How can an antibody cover exposed phenylalanines when acidic side chains lie right beside them? This site on a bacterial HEPN domain-containing protein mixes the two across its helices and loops. Aromatic rings favor burial, whereas carboxylates need water or a polar partner.

Target sequence: MKDEYREIAIEWLNKANSDLNFAKASFEEFDDFYSQMCILSHDAVEKYLKAYIVSCGVKPERIHDLVALLNECARLSTNPTDFKNQEEGCRKLNRYYTPLKYPSHYPIVTKEQAKEAIDTAVHISKFIKEQIGV

Starting antibody Fv: VH: QVQLVQSGAEVKKPGSSVKVSCKASGGDFSIYAFSWVRQAPGQGLEYLGYISLYYGITNYNEKFKGRVTITADKSTSTAYMELSSLRSEDTAVYYCARQFLFRPLGILVLGVWGQGTMVTVSS VL: DVVMTQSPLSLPVTLGQPASISCRSSQSLQLNPNNTFLNWFQQRPGQSPRRLIYKVSDRSSGVPDRFSGSGSGTDFTLKISRVEAEDVGVYYCMQNLQQPLTFGQGTKLEIK

Predicted starting complex, target first:
Amino acid sequence: MKDEYREIAIEWLNKANSDLNFAKASFEEFDDFYSQMCILSHDAVEKYLKAYIVSCGVKPERIHDLVALLNECARLSTNPTDFKNQEEGCRKLNRYYTPLKYPSHYPIVTKEQAKEAIDTAVHISKFIKEQIGV
Amino acid sequence: QVQLVQSGAEVKKPGSSVKVSCKASGGDFSIYAFSWVRQAPGQGLEYLGYISLYYGITNYNEKFKGRVTITADKSTSTAYMELSSLRSEDTAVYYCARQFLFRPLGILVLGVWGQGTMVTVSS
Amino acid sequence: DVVMTQSPLSLPVTLGQPASISCRSSQSLQLNPNNTFLNWFQQRPGQSPRRLIYKVSDRSSGVPDRFSGSGSGTDFTLKISRVEAEDVGVYYCMQNLQQPLTFGQGTKLEIK
């Protein structure tokens, strides 16, 4: 991997880590804000998948569909089966993408759903970091 | 575990400036917002403004706009508040407080507070 | 600016008795059915403020259950079911619906 691709990928990883750390830290402090934690988990995984694409020297599409991004990762990988194994987590998180115009329209999200979303994002974070080699 | 440690007391002359520091330990400094709140002797709490590290934005109480500057240094995990053109009525204890900013709601939930920094303005 | 008005400003209480503090806002603090942005802080003598309650009624970690918050719209109440000596201090309500954040004047709780 060229040094320039690695530096850009690290920037994406840092932004993704920030989203995930925000979700994790707020989950520990509050018994509320669960929909925001799920949105952060989706957004973190989006950035993790884009970081992998960039590490391959490709400009990621400006999309929010985690399954579509995962499929792109699989096409660029020498381990496409390992990426396909992440599909269920990406599909679950896809429901939490929302254009944040109307907070009053956020679905009711349980504590258990927020925990599952965060845990899924943590798992995908670890997976992507291993695939990039960081 | 999270701790906010502020710089020591300061005595200032009218017309000068003061810069108070707030060093955070524990947690990821970059996910939070840091607010500044002051308390004049025997008085209530007055909000000055915040900096959000996560969103990279600042917001100031209009009462202090033009005199207050809030900054942060990620490499030292330190937030700063600078108040210029000091007057005797600026004599107060200045607190930093760490919070989450949840956009688009704009909600700041002041959680952890520093120990306070006494700033005395006397001629 | 949202004006926050507390009453009483001074609250002498006998140990073991209940205490109640009222807070009124100049406009509704409710954003939607699930989100009302009223908080309570305690400042013990010589100490920094400490968050007791957020979102009207949610206790912060480590806050005893003798503290409870209630209310809606513009009218809110902090209750202490049985006042203990450690509860001496000044209590502030604060709104965080809109900038700037604004506090009530404070209620000084003292033991008779």
């Amino acid at each position: 991997m060229k040094d320039e691709y690695r530096e850009i990928a690290i920037e994406w990883l840092n932004k993704a880590n920030s989203d995930l750390n925000f979700a994790k830290a707020s989950f520990e402090e509050f018994d509320d804000f669960y929909s925001q934690m799920c949105i952060l988990s989706h957004d973190a995984v989006e950035k993790y998948l884009k970081a992998y694409i960039v590490s391959c020297g490709v400009k990621p599409e400006r999309i929010h569909d985690l399954v579509a991004l995962l499929n792109e990762c699989a096409r660029l990988s020498t381990n496409p089966t390992d990426f396909k194994n992440q599909e269920e987590g990406c599909r679950k998180l896809n429901r939490y993408y929302t254009p944040l115009k109307y907070p009053s329209h956020y679905p009711i999200v349980t504590k258990e759903q927020a925990k599952e979303a965060i845990d899924t994002a943590v798992h995908i974070s670890k997976f992507i970091k291993e695939q990039i080699g960081v | 575990q999270v701790q906010l440690v502020q710089s020591g007391a300061e005595v200032k002359k009218p017309g000068s400036s003061v810069k108070v520091s707030c060093k955070a330990s524990g947690g990821d400094f970059s996910i939070y917002a840091f607010s500044w709140v002051r308390q004049a002797p025997g008085q209530g709490l007055e909000y000055l403004g915040y900096i959000s590290l996560y969103y990279g934005i600042t917001n100031y109480n209009e009462k202090f706009k033009g005199r207050v500057t809030i900054t942060a240094d990620k490499s030292t995990s330190t937030a700063y508040m600078e108040l210029s053109s000091l007057r005797s009525e600026d004599t107060a204890v200045y607190y930093c407080a760490r919070q989450f900013l949840f956009r688009p709601l704009g909600i700041l939930v002041l959680g952890v507070w520093g120990q306070g920094t006494m700033v005395t303005v006397s001629s | 600016d949202v004006v926050m008005t507390q009453s009483p400003l001074s609250l002498p209480v006998t140990l073991g008795q209940p205490a109640s503090i009222s807070c009124r806002s100049s406009q509704s603090l409710q954003l939607n059915p699930n989100n009302t942005f009223l908080n309570w802080f305690q400042q013990r003598p010589g100490q920094s403020p400490r968050r007791l309650i957020y979102k009207v009624s949610d206790r912060s970690s480590g806050v005893p259950d003798r503290f409870s918050g209630s209310g809606s719209g513009t009218d809110f109440t902090l209750k202490i079911s049985r006042v203990e000596a450690e509860d001496v201090g000044v209590y502030y309500c604060m709104q965080n619906l809109q900038q700037p954040l604004t506090f009530g004047q404070g209620t000084k709780l003292e033991i008779k």

The prefixes H: and L: mark the heavy and light chains, unprefixed residues belong to the target, and numbering is sequential along each chain. All structures and effects on binding are computed predictions, not measurements. Each mutant is made from the template, the best design so far, and its mutations carry forward only if it becomes the new template.

## Mutant 1

Problem: What does L:N34→R do in CDR-L1?

Solution: It is predicted to be neutral. The asparagine has no stable contact, and arginine only grazes D32, without forming a salt bridge. L:Y54 also loses its hydrogen bond to the D31 backbone.

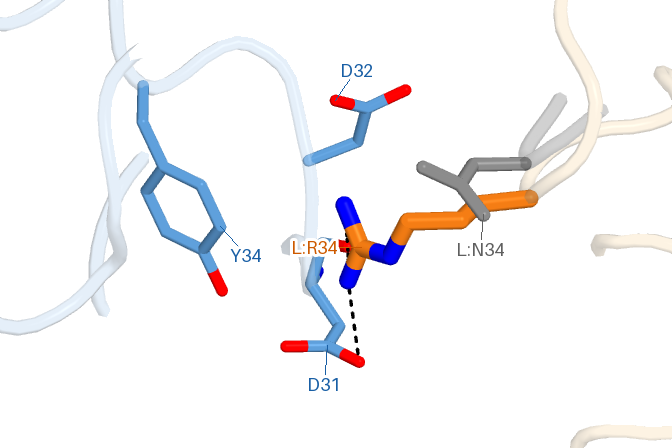
L:N34→R near D31, D32 and Y34, with the template overlaid on the new pose (old side chain gray, new orange, target blue). In every panel, a dashed line is a polar contact in that particular model; only those that persist from model to model count as bonds in the text.

## Mutant 2

Problem: How does L:D58→I fare in CDR-L2?

Solution: The mutant is expected to be a stronger binder and becomes the template. Aspartate puts a negative charge beside D32, whereas isoleucine rests against that residue, and H:V109 gains contact with F33. Relief of charge repulsion is the likely reason.

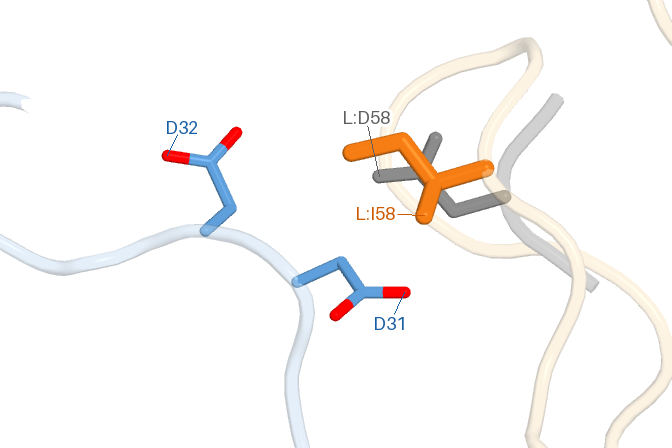
L:D58→I beside D31 and D32.

## Mutant 3

Problem: Does H:I107→V in CDR-H3 matter?

Solution: No real change is predicted. Isoleucine only brushes F33, so little seems to be lost when the shorter valine falls out of reach.

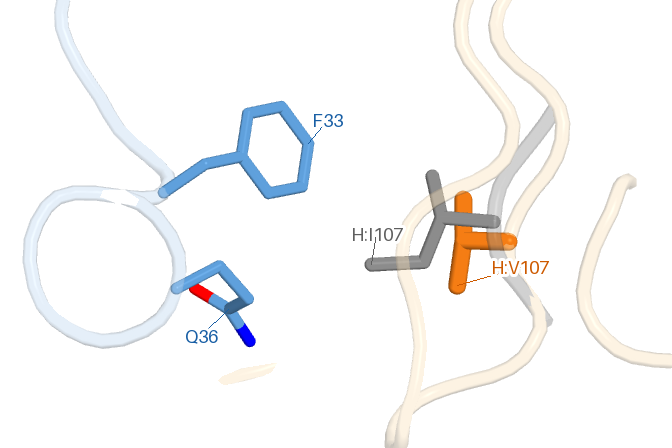
H:I107→V with F33 and Q36.

## Mutant 4

Problem: What if H:I31→V in CDR-H1 joins H:F100→L, H:P104→S and H:I107→V in CDR-H3?

Solution: The set is predicted to be neutral. H:V31 still meets N21 and F22, and H:L100 keeps F22, A25, S26 and F30, losing only E29. H:S104 trades Y106 for a light touch on Q36, and H:V107 leaves F33. H:L105 shifts from P103 to F33, while L:L31 also leaves P103. The main hydrophobic cover survives, which may explain the tolerance.

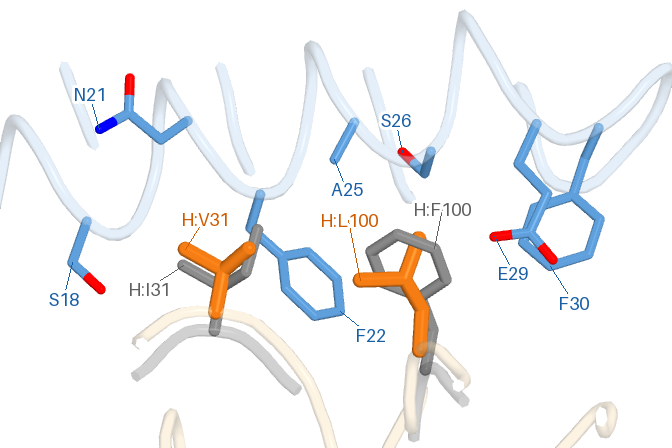
H:F100→L and H:I31→V with N21, F22, A25, S26, E29 and F30.

## Mutant 5

Problem: What follows from H:F100→M alone?

Solution: It is expected neither to help nor to hurt. Like leucine, methionine gives up E29 but covers F22, A25, S26 and F30, suggesting that a ring is optional here. H:P104 also picks up P103.

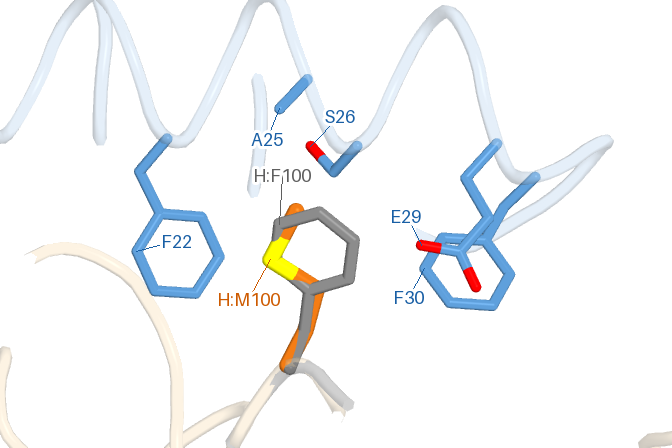
H:F100→M among F22, A25, S26, E29 and F30.

## Mutant 6

Problem: How do H:L105→F, H:I107→M and H:V109→Y in CDR-H3 combine with the framework mutation L:Y54→L?

Solution: The predicted effect is negative. L:L54 keeps F30 but loses F33 and the hydrogen bond to D31, while H:Y109 keeps F33 but loses F30. H:F105 stays on P103, H:M107 makes no lasting contact, and H:P104 moves from Y106 to P103. Thinner cover of the two phenylalanines may be responsible, though no mutation is isolated.

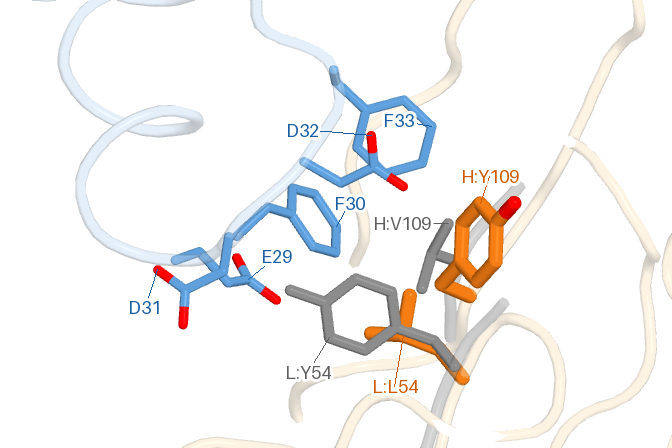
L:Y54→L and H:V109→Y with target residues E29 through F33.

## Mutant 7

Problem: What is the effect of H:P104→D in CDR-H3?

Solution: It is predicted to be beneficial, and this mutant becomes the template. Aspartate lies against Y106 as proline does, and the neighboring H:L105 gains F33. Removing proline's backbone constraint may let the loop settle differently, but the contacts reveal no role for the charge.

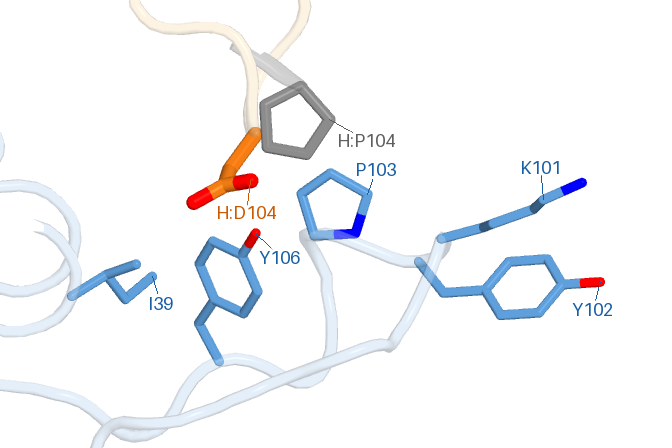
H:P104→D with I39, K101, Y102, P103 and Y106.

## Mutant 8

Problem: What happens with H:Y54→T in CDR-H2, H:F102→M in CDR-H3, L:N34→I and L:I58→G?

Solution: This is expected to be a far weaker binder. H:F102 spans F22, S26, F30, F33 and Q36, of which methionine retains only F22. H:T54 loses S18, F22 and the hydrogen bond to D19. L:I34 drops a faint contact with I108, L:G58 leaves D32, and H:V109 leaves F33. Losing a ring that joins three target phenylalanines is plausibly costly, but the four effects cannot be separated.

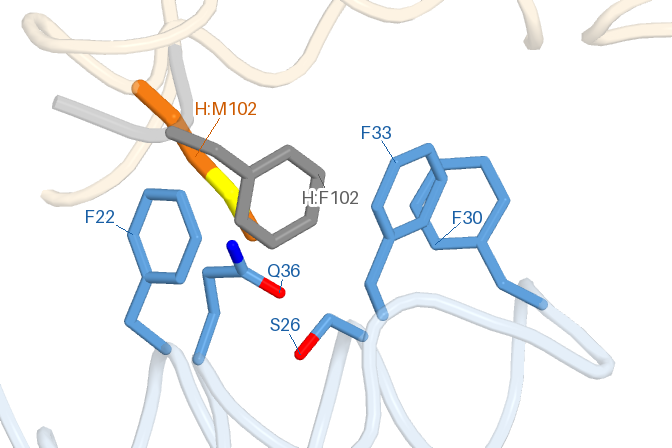
H:F102→M with F22, S26, F30, F33 and Q36.

## Mutant 9

Problem: What does L:Y54→D do in the framework?

Solution: It is predicted to be strongly deleterious. Tyrosine lies against F30 and F33 and hydrogen-bonds to the D31 backbone. Aspartate does none of this, and H:F102 loses S26 too. A small carboxylate probably suits neither the rings nor their acidic neighbors.

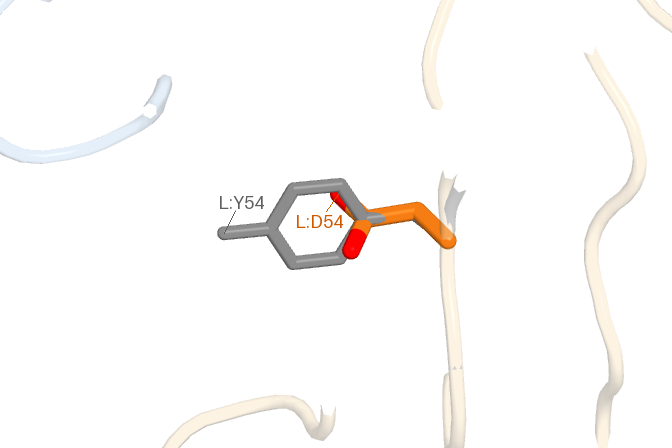
L:Y54→D, with the template overlaid on the new pose.

## Mutant 10

Problem: Does H:D28→Y in CDR-H1 make a difference?

Solution: The predicted effect is negligible. A hydrogen bond to N21 gives way to packing against the same residue, apparently an even exchange.

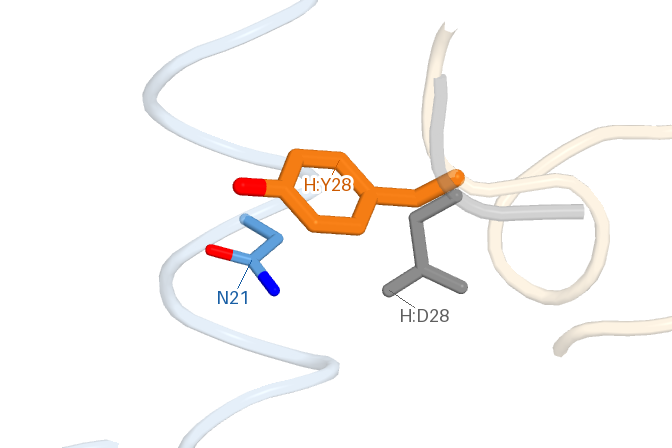
H:D28→Y beside N21.

## Mutant 11

Problem: How does L:N32→Q fare in CDR-L1?

Solution: Binding is expected to stay about the same. The longer amide settles against S104 instead of skimming P103, while H:V109 loses F33. These small changes may cancel.

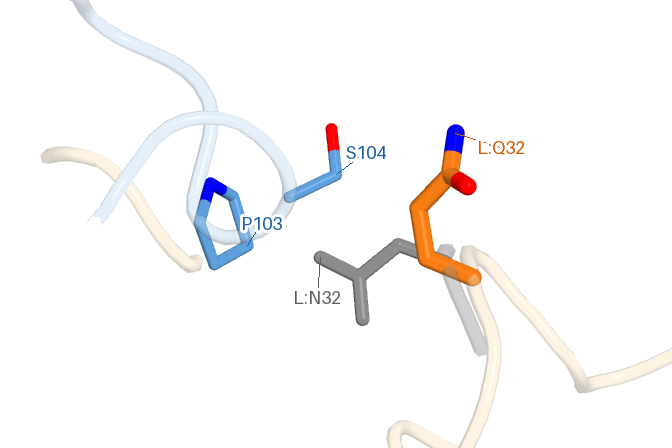
L:N32→Q with P103 and S104.

## Mutant 12

Problem: What comes of the framework mutation L:Y54→V?

Solution: It is expected to hurt greatly. Valine loses F30, F33 and the D31 hydrogen bond, and a new salt bridge between H:R98 and E29 does not compensate. Hydrophobicity seems insufficient without tyrosine's reach and hydroxyl group.

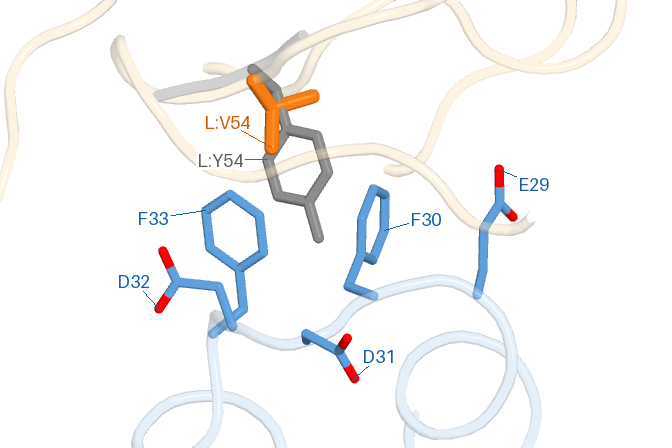
L:Y54→V with target residues E29 through F33.

## Mutant 13

Problem: What does L:K55→L change in CDR-L2?

Solution: The mutation is predicted to be neutral. Leucine forfeits the salt bridge to D32 but still lies against D32 and F33, while L:I58 shifts from D32 to D31. Packing may matter more here than the charge pair.

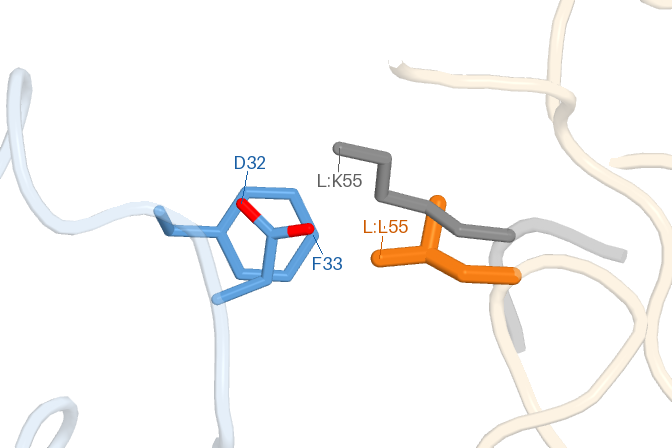
L:K55→L beside D32 and F33.

## Mutant 14

Problem: What results from H:Y32→L, H:Y54→L, H:Q99→A and H:D104→E, spread over the three heavy-chain CDRs?

Solution: The predicted effect is positive, and all four enter the template. H:L54 keeps S18 and F22 but gives up D19 and its hydrogen bond. H:L32 loses a glancing contact with A25, and neither H:Q99 nor H:A99 engages the target. H:E104 moves from Y106 to I39, although this brings it near the like charge of D43. The contacts do not clearly explain the gain, and no single mutation can be credited.

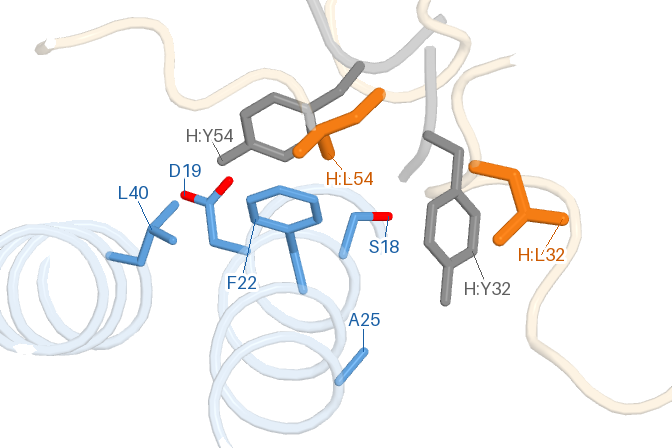
H:Y54→L and H:Y32→L with S18, D19, F22, A25 and L40.

## Mutant 15

Problem: How do H:L32→Y, H:F100→H, H:E104→D and L:N34→Y act together?

Solution: They are expected to leave binding much as it is. H:H100 retains F22, S26, E29 and F30 but loses A25, which H:Y32 now brushes. H:D104 leaves I39 and D43 for K101, L:Y34 stays on I108, and H:D28 loses its hydrogen bond to N21. Histidine appears to preserve enough of the phenylalanine's coverage.

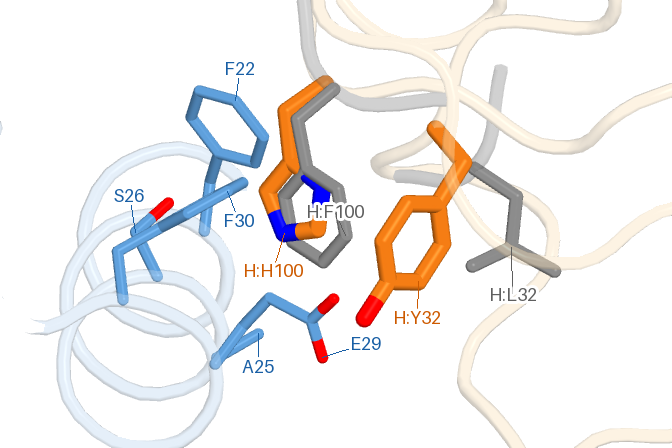
H:F100→H and H:L32→Y with F22, A25, S26, E29 and F30.

## Mutant 16

Problem: What is the effect of L:Y54→R in the framework?

Solution: The mutant is expected to be a much weaker binder. Arginine forms a salt bridge with D32 but abandons F30, F33 and the D31 backbone. Also lost are the salt bridge from L:R51 to E29, the contact of L:F37 with F33, and the hydrogen bond from H:D28 to N21. Complementary charge seems a poor substitute for the tyrosine's fit.

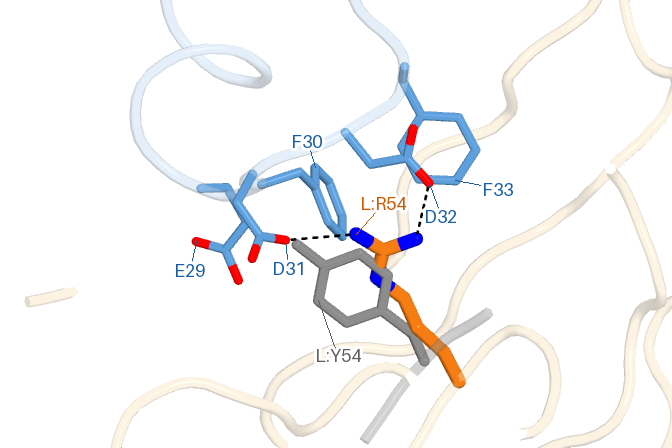
L:Y54→R with target residues E29 through F33.

## Mutant 17

Problem: What happens with H:I31→V, H:L54→Y, H:E104→S and L:N34→G?

Solution: Together they are expected to hurt. H:Y54 regains the D19 hydrogen bond and adds L40, but H:V31 loses N21, and H:S104 leaves I39 and D43 to graze Q36. L:G34 loses I108, and L:N32 loses S104. The scattered packing losses may outweigh the gains, though their individual shares are unknown.

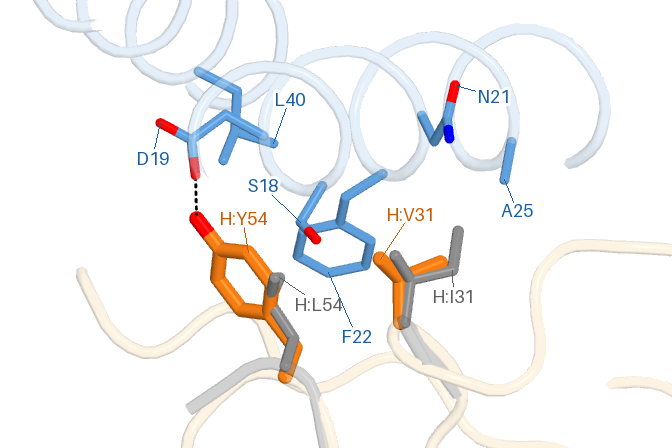
H:L54→Y and H:I31→V with S18, D19, N21, F22, A25 and L40.

## The resulting design

Mutant 14 is the best overall and is expected to be a far stronger binder than the start, with a confidently predicted interface. It carries H:Y32→L, H:Y54→L, H:Q99→A, H:P104→E and L:D58→I.

Final sequences: VH: QVQLVQSGAEVKKPGSSVKVSCKASGGDFSILAFSWVRQAPGQGLEYLGYISLLYGITNYNEKFKGRVTITADKSTSTAYMELSSLRSEDTAVYYCARAFLFRELGILVLGVWGQGTMVTVSS VL: DVVMTQSPLSLPVTLGQPASISCRSSQSLQLNPNNTFLNWFQQRPGQSPRRLIYKVSIRSSGVPDRFSGSGSGTDFTLKISRVEAEDVGVYYCMQNLQQPLTFGQGTKLEIK

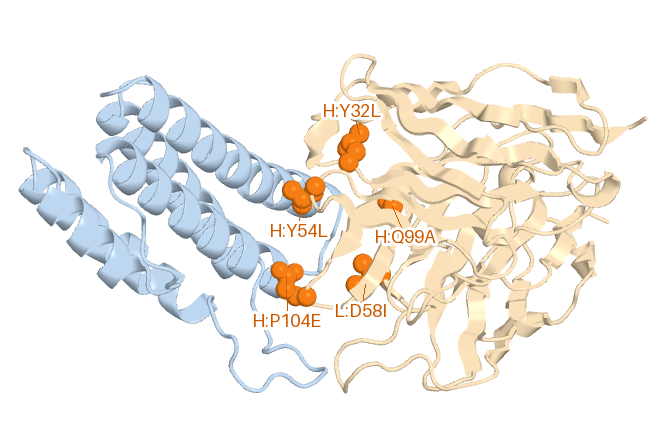
The final complex, with the target pale blue, the binder pale orange and side chains that differ from the start as orange spheres.

## What this target wants

The predictions favor broad cover of F22, F30 and F33. The clearest preference is for L:Y54, which combines ring packing with a backbone hydrogen bond; aspartate, valine and arginine are each predicted to be strongly deleterious there. H:F102 touches all three rings and is probably best kept aromatic, although it is never changed alone. H:I31, H:L54, H:L105 and H:V109 complete the hydrophobic cover, along with H:F100, which tolerates methionine and, in combinations, leucine or histidine.

Near D32, the predictions favor nonpolar L:I58 over aspartate, while the salt bridge from L:K55 appears dispensable. They also favor replacing H:P104 with aspartate or, alongside other mutations, glutamate. H:D28, H:I107, L:N32 and L:N34 each tolerate the single mutation tried. The changes to avoid are placing acidic side chains beside D32 and giving up packing on the phenylalanines, even in return for a salt bridge.